A glutamate on an acidic helix, cupped by the binder's CDR2 loop, is the landmark of this site. Leucines share the helix, and a loop beyond it adds more nonpolar surface. The target is a bacterial 2Fe-2S ferredoxin-type domain-containing protein, and the binder is a nanobody. All structures and effects on binding here are computed, not measured.

Target sequence: MAVLHVTDRDGRNHTLEGAEGWRVMEILRDHGVGVEGICGGACDCATCHVIVAPDWAGRLHPAREDELLKLDELPAIEATSRLSCQILWEEALDGLTLTLAEVN

Starting nanobody: QVQLVETGGGLVQPGGSLRLSCTASGFTISNAILRWVRQAPGKGLEWLSGISGIEGKITYADSVKGRFTISRDNAKNTLYLQMNSLQPDDTAVYFCAAMTMVEGDDRGISILEFYWGQGTQVTVSS

Backbone model:
Amino acid sequence: MAVLHVTDRDGRNHTLEGAEGWRVMEILRDHGVGVEGICGGACDCATCHVIVAPDWAGRLHPAREDELLKLDELPAIEATSRLSCQILWEEALDGLTLTLAEVN
Amino acid sequence: QVQLVETGGGLVQPGGSLRLSCTASGFTISNAILRWVRQAPGKGLEWLSGISGIEGKITYADSVKGRFTISRDNAKNTLYLQMNSLQPDDTAVYFCAAMTMVEGDDRGISILEFYWGQGTQVTVSS
């Protein structure tokens, strides 16, 4: 059973079952963990901003320029920042560890 | 050593124009995400505009859309901000900044690295 580990904005830890082919944002939203609003996966909202654990950052497909440009405008950006709407879940990501970034 | 140096700031009357330049050394801007940010007196940083390296996609904050134009010249390793229709509330220190993806230890490409200039003062006053 492939799982995603998330630390939410309150510091609480969650272990969420992933669904093959879902965006990580959709997994978070389905479990009610910190993602709100209407993020359609077009790199246009800040609530998808997550910080990927350093051990995992290199295992994800590189962020495309649209994602990087959106991340660049976010105040809480860090070295391993990603938009969760741009990460597609697959079973090889079992144990993926991330923290929800602060908004505004 | 990496350096970003802003020039072109100064005093301008309301309604006027300025062109800021940001010259990079120690890295090549052609693949970086480049941006302009400003800090008004007593305020935090305000992101203004960004330009992507490979695709050249451009975004603007609503506060400057239509008045400011970001551009770059890869041959001169220089980023520009053309500022038109300046008003007193555009008074700020203007910074250029770059974000690059670099290979992490043993991990491949997905680590972001950030560089900032020292800023140039823009004052809009009659």
């Amino acid at each position: 059973m492939a799982v995603l580990h998330v630390t939410d904005r309150d510091g609480r830890n969650h272990t969420l079952e992933g669904a093959e082919g879902w965006r990580v944002m959709e997994i978070l939203r389905d479990h009610g963990v910190g993602v709100e609003g209407i993020c359609g996966g077009a790199c246009d909202c800040a609530t998808c901003h997550v910080i990927v654990a350093p051990d995992w950052a290199g295992r994800l497909h590189p962020a495309r320029e649209d994602e990087l440009l959106k991340l660049d405008e976010l105040p809480a950006i860090e070295a391993t920042s990603r938009l969760s709407c741009q990460i597609l879940w697959e079973e090889a990501l079992d144990g993926l560890t991330l923290t929800l970034a602060e908004v505004n | 050593q990496v350096q970003l140096v802003e020039t072109g700031g100064g005093l301008v009357q309301p309604g006027g124009s300025l062109r800021l330049s940001c010259t990079a050394s120690g890295f090549t801007i052609s693949n970086a995400i480049l941006r302009w940010v400003r800090q008004a007196p007593g305020k935090g940083l305000e992101w203004l505009s960004g330009i992507s390296g490979i695709e050249g996609k451009i975004t603007y904050a609503d506060s400057v859309k239509g008045r400011f134009t970001i551009s770059r010249d890869n041959a001169k390793n220089t980023l520009y901000l053309q500022m038109n229709s300046l008003q007193p509330d555009d008074t700020a220190v203007y910074f250029c900044a770059a974000m690059t993806m670099v290979e992490g230890d043993d991990r491949g490409i997905s680590i972001l690295e950030f560089y900032w200039g020292q800023g140039t003062q823009v004052t809009v006053s009659s």

Numbering runs sequentially along each chain and follows no antibody scheme. Changes are always in the binder. Each variant is made from and compared with the reference, the best design so far, which at first is the starting nanobody.

Met99Phe comes out far behind in the prediction. Met99, in CDR3, rests against the target's Leu68 and Asp72, whereas the variant has no reliable placement. Methionine can bend to fit its surroundings, and a rigid ring probably cannot occupy the same space.

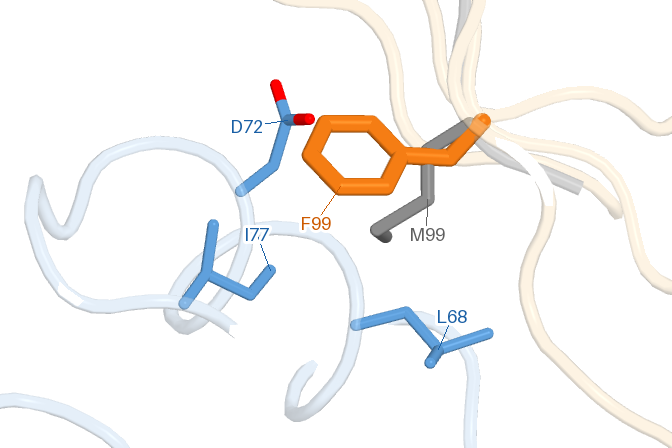
Met99Phe laid onto the reference pose, with the old side chain gray, the new one orange, and target Leu68, Asp72 and Ile77 blue. Each close-up shows one of several predicted models, with close polar atoms joined by dashes; the text follows the consensus of the predictions, so the two can differ.

Gly53Arg/Ile109Gly also falls far behind. Gly53 in CDR2 only grazes the target's Glu65, the landmark glutamate, and Ile109 in CDR3 has no lasting contact. The variant's pose is too uncertain to interpret, so neither change can be singled out.

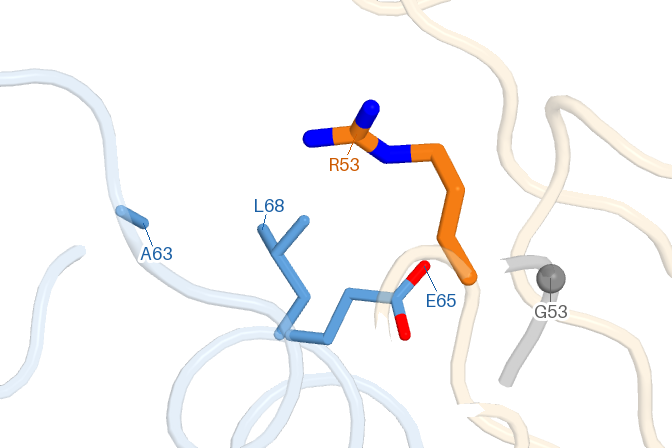
Gly53Arg laid onto the reference pose, beside target Ala63, Glu65 and Leu68.

With Asn31Ser/Gly53Ser, the design comes out behind. Asn31 in CDR1 makes no steady contact, Gly53 lies at the edge of target Glu65, and no dependable pose emerges with the serines. Such faint contacts do not explain the loss.

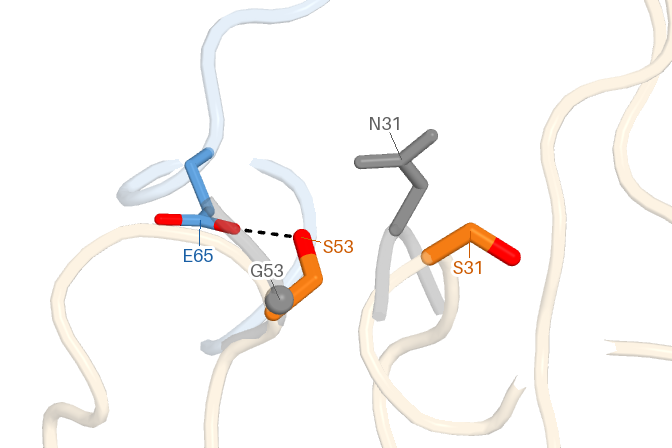
Asn31Ser and Gly53Ser, with target Glu65.

The prediction puts Met99Tyr/Arg107Tyr far behind. Of these CDR3 residues, only Met99 consistently touches the target, at Leu68 and Asp72, and the variant cannot be placed with confidence. The echo of Met99Phe suggests that a ring fits poorly at position 99, although Arg107Tyr may contribute.

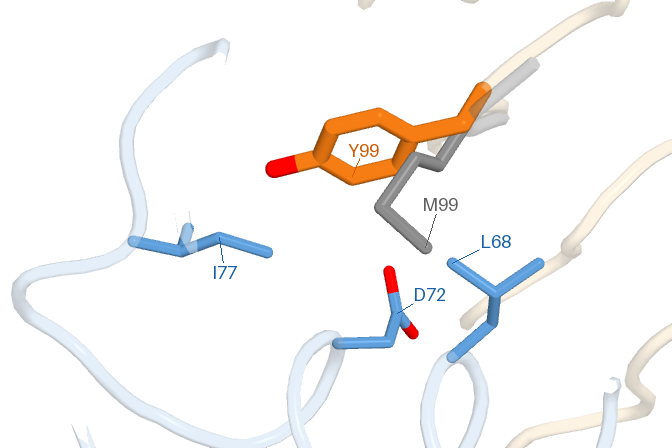
Met99Tyr laid onto the reference pose, near target Leu68, Asp72 and Ile77.

Gly104Val/Ile109Gly comes out far ahead in the prediction. Position 104 has no steady contact before or after, and the new Gly109 merely brushes target Gly58, so contacts explain little. Moving a flexible glycine from one part of CDR3 to another may help the loop take a suitable shape. Both changes are carried forward in the new reference.

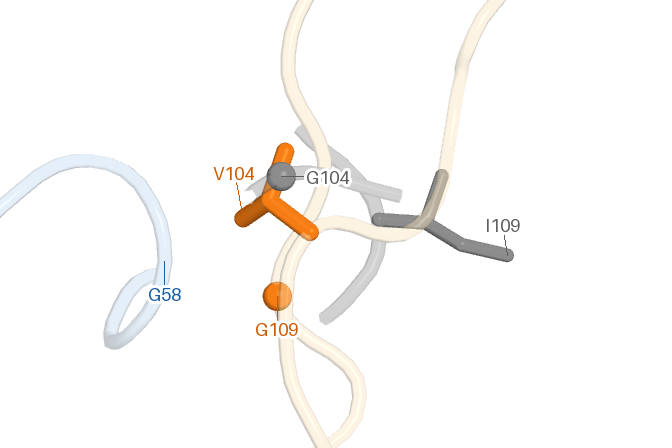
Gly104Val and Ile109Gly, with target Gly58.

Ile54Tyr/Phe114Val lands far behind that reference. Ile54 in CDR2 lies against target Glu65 and hydrogen-bonds to it through its own backbone, while Phe114 in CDR3 covers target Ile77 and Glu78. The variant has no trustworthy pose. Valine may be too short to replace the ring, but the two changes cannot be separated here.

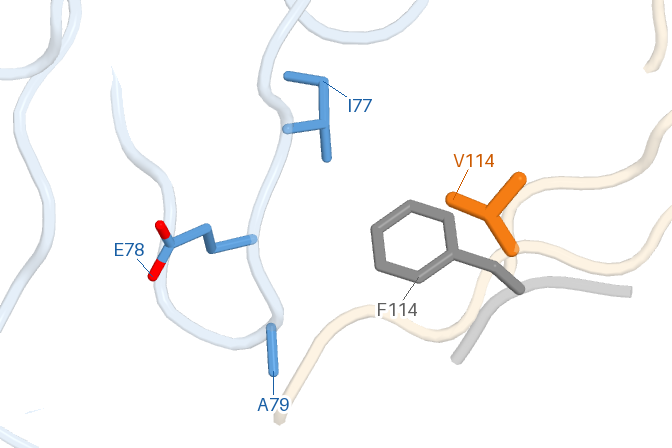
Phe114Val beside target Ile77, Glu78 and Ala79.

Ser110Met/Phe114Glu comes out behind. Position 110 in CDR3 skims target Ala57, Gly58 and Pro62 with either side chain. Glu114 still touches target Ile77, but loses Glu78 and brings a negative charge near Asp72, a plausible source of repulsion. Nearby, the binder's Leu112 leaves Ile77, while its Ile111 gains contact with target Ala79.

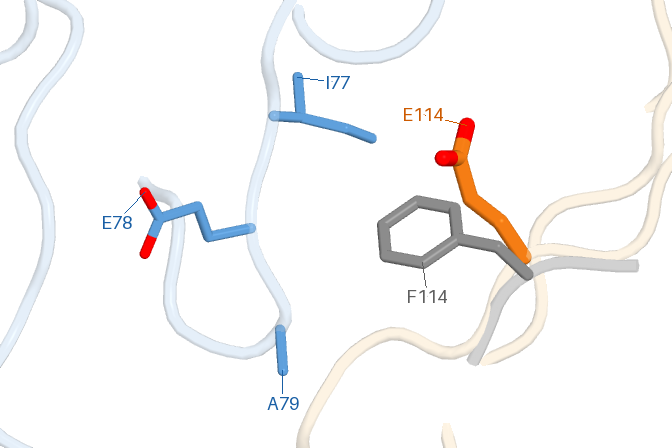
Phe114Glu beside target Ile77, Glu78 and Ala79.

Ser52Arg/Gly109Ala finishes far behind in the prediction. Ser52 in CDR2 hydrogen-bonds to target Glu65, Gly109 sits lightly against target Gly58, and the variant yields no convincing complex. Arginine complements glutamate in charge, but may be too large for a serine's place. Alanine could also restrict the CDR3 backbone.

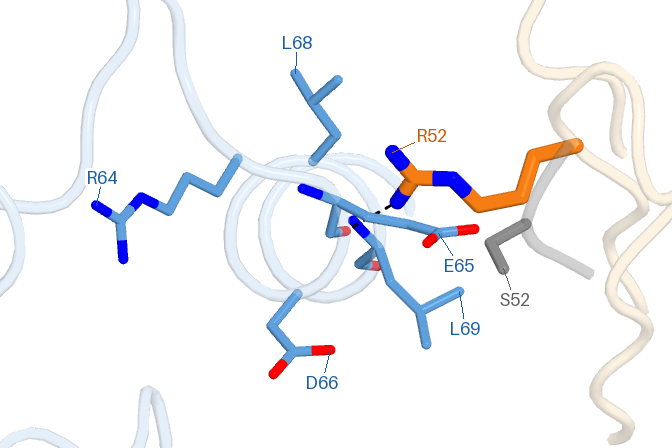
Ser52Arg among target Arg64, Glu65, Asp66, Leu68 and Leu69.

Phe114Trp, on its own, comes out far behind. Phenylalanine's packing on target Ile77 and Glu78 gives way to an uncertain pose. Being aromatic is evidently not enough here, and the larger double ring probably exceeds the available room.

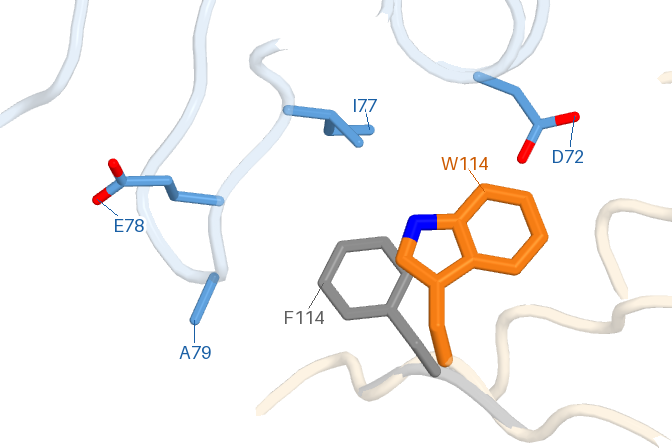
Phe114Trp laid onto the reference pose, with target Asp72, Ile77, Glu78 and Ala79.

The prediction places Met101Val/Phe114Leu behind. In CDR3, Met101 reaches target Pro62 and Leu68, whereas valine reaches only Leu68. Leu114 retains target Ile77 and Glu78. Elsewhere, binder Lys57 gains contact with target Leu69, and binder Arg107 gains a hydrogen bond to the backbone of target Arg59 and a salt bridge with Glu90. These additions apparently cannot offset thinner packing from the smaller side chains.

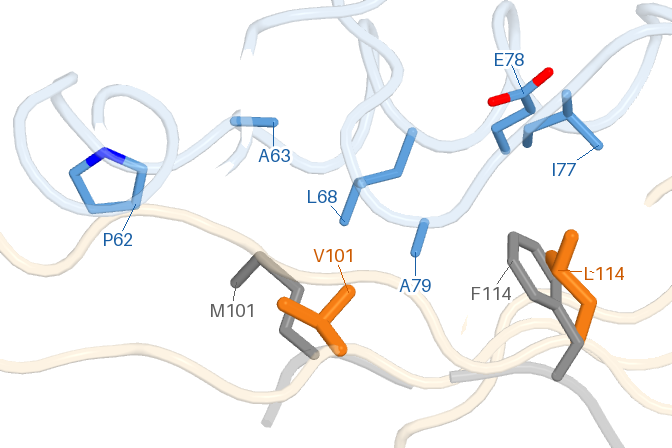
Met101Val and Phe114Leu, with target Pro62, Leu68, Ile77 and Glu78.

Ile111Thr comes out about level with the reference and is not kept. Either side chain only brushes target Ala57, Ala79 and Thr80, which may be why this CDR3 position tolerates a smaller, more polar residue.

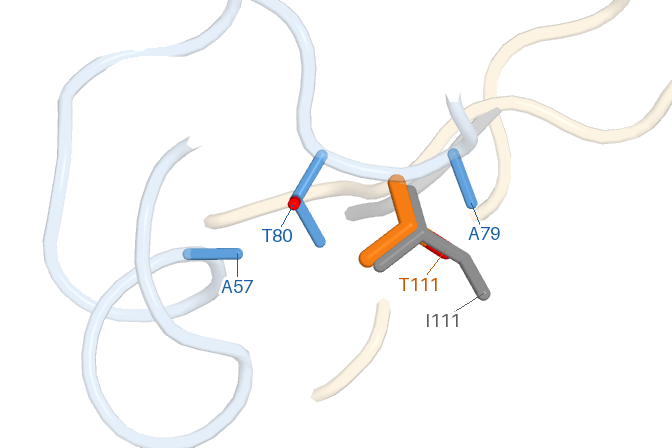
Ile111Thr near target Ala57, Ala79 and Thr80.

Arg35Gly/Ile54Asn drops far behind. Arg35 in CDR1 lies along target Asp72, forms a salt bridge with it and hydrogen-bonds to its backbone. Glycine has no side chain to do this work, and asparagine alters the residue packed on target Glu65. With no reliable pose for the variant, losing the arginine is a likely but unproven cause.

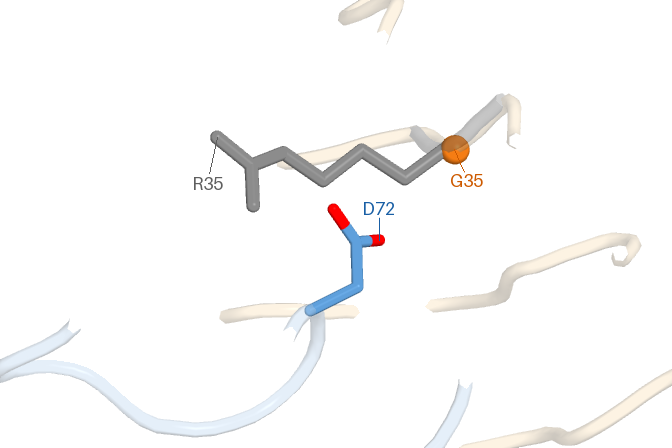
Arg35Gly laid onto the reference pose, facing target Asp72.

Asn31Thr/Ile33Tyr, both in CDR1, comes out behind in the prediction. Position 31 still has no steady contact. Ile33 packs against target Leu68, Leu69 and Asp72, while tyrosine keeps the leucines and trades Asp72 for Glu65. Backbone hydrogen bonds from binder Gly53 and Ile54 to Glu65 disappear, suggesting that the ring disturbs CDR2. Binder Glu55 no longer sits near the like charge of target Asp66, but any relief seems insufficient.

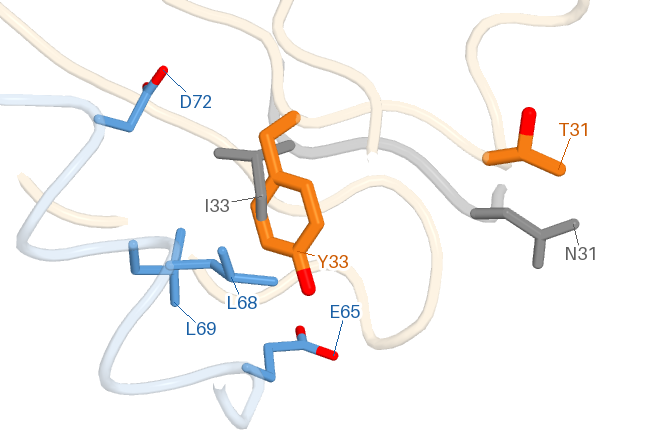
Asn31Thr and Ile33Tyr, with target Glu65, Leu68, Leu69 and Asp72.

For Leu112Val/Phe114Tyr, the result is far behind the reference. Leu112 in CDR3 packs against target Ile77 and Ala79 and pairs backbone to backbone with Ala79, next to Phe114 on the same target loop. The variant's placement is unresolved. Valine's shorter reach, tyrosine's added hydroxyl, or both may spoil this fit.

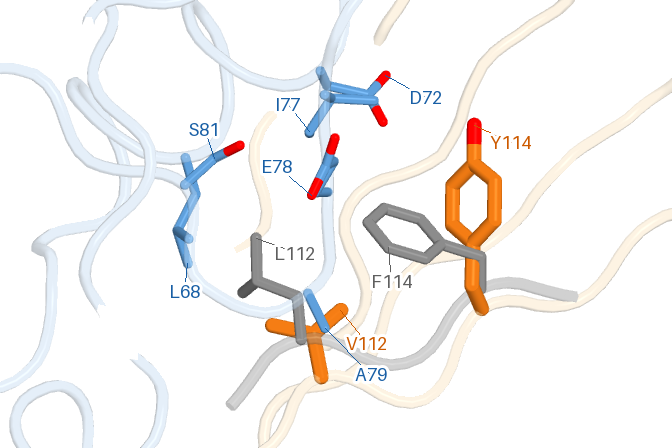
Leu112Val and Phe114Tyr laid onto the reference pose, with target Asp72, Ile77, Glu78 and Ala79.

Thr59Lys comes out ahead in the prediction. This CDR2 position keeps its contact with target Leu69, and the longer, positive side chain adds a salt bridge with Glu73. That pairing seems to outweigh both the nearby like charge of target Lys70 and the lost contact between binder Ile33 and Leu69. Lys59 joins the reference.

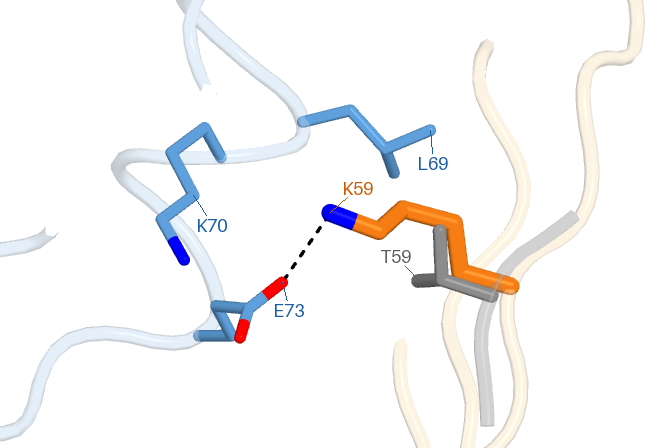
Thr59Lys beside target Leu69, Lys70 and Glu73.

Gly53Arg/Ile54Tyr moves ahead of that reference and is kept. Where glycine hardly reached target Glu65, Arg53 packs against it, forms a salt bridge and offers a backbone hydrogen bond. Tyr54 preserves isoleucine's packing and backbone bond. Binder Ser52 and Glu55 lose their hydrogen bonds to Glu65, but Glu55's negative charge also ceases to crowd it. Each change appeared earlier in a variant that fell far behind, so their value probably depends on the accompanying residues.

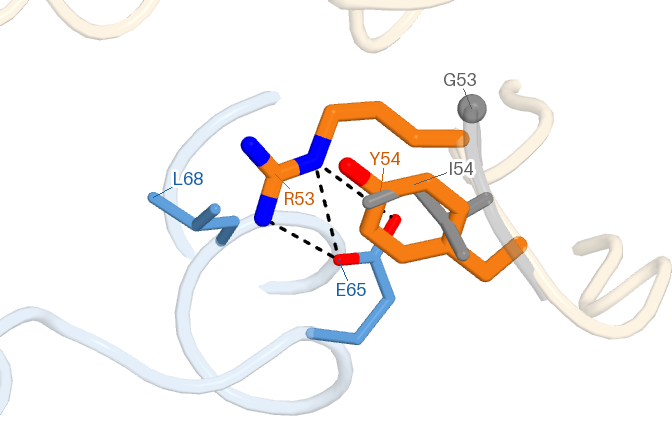
Gly53Arg and Ile54Tyr, with target Glu65 and Leu68.

The best design overall carries Gly53Arg/Ile54Tyr/Thr59Lys/Gly104Val/Ile109Gly. It comes out far ahead of the start in the prediction, with a confidently modelled interface.

Final nanobody: QVQLVETGGGLVQPGGSLRLSCTASGFTISNAILRWVRQAPGKGLEWLSGISRYEGKIKYADSVKGRFTISRDNAKNTLYLQMNSLQPDDTAVYFCAAMTMVEVDDRGGSILEFYWGQGTQVTVSS

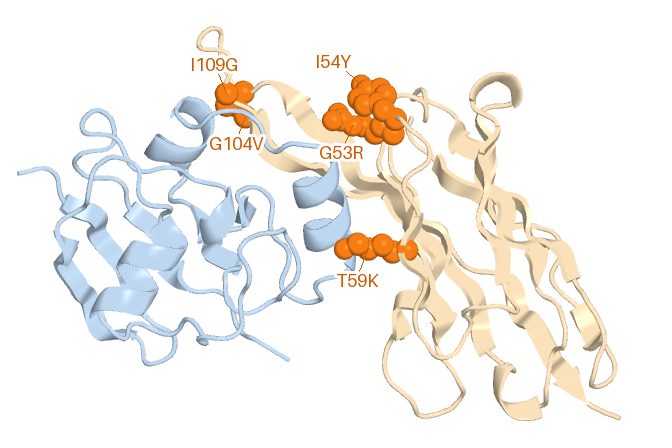
The whole final complex, with the target pale blue, the binder pale orange, and side chains that differ from the start as orange spheres.

Against this target, the predictions favor positive side chains facing the acidic helix. Binder Arg35 pairs with target Asp72, Arg53 with Glu65, and Lys57 with Asp66, while the CDR2 backbone at positions 53 and 54 hydrogen-bonds to Glu65. Lysine is also favored at binder position 59, over target Leu69, although its salt bridge with Glu73 does not persist in the final model. The binder's framework Trp47 packs on that glutamate.

The predictions also favor closely fitted nonpolar residues: binder Ile33, Met99 and Met101 around target Leu68, and binder Leu112 and Phe114 on the target loop from Ile77 to Ala79. In CDR3, Val104 is favored together with Gly109, which ends up in a backbone hydrogen bond with target Gly58. The clearest changes to avoid are a ring at position 99 and tryptophan at 114. Paired changes add less certain warnings against other replacements of Phe114, bulky residues at 33 or 52, and the removal of Arg35.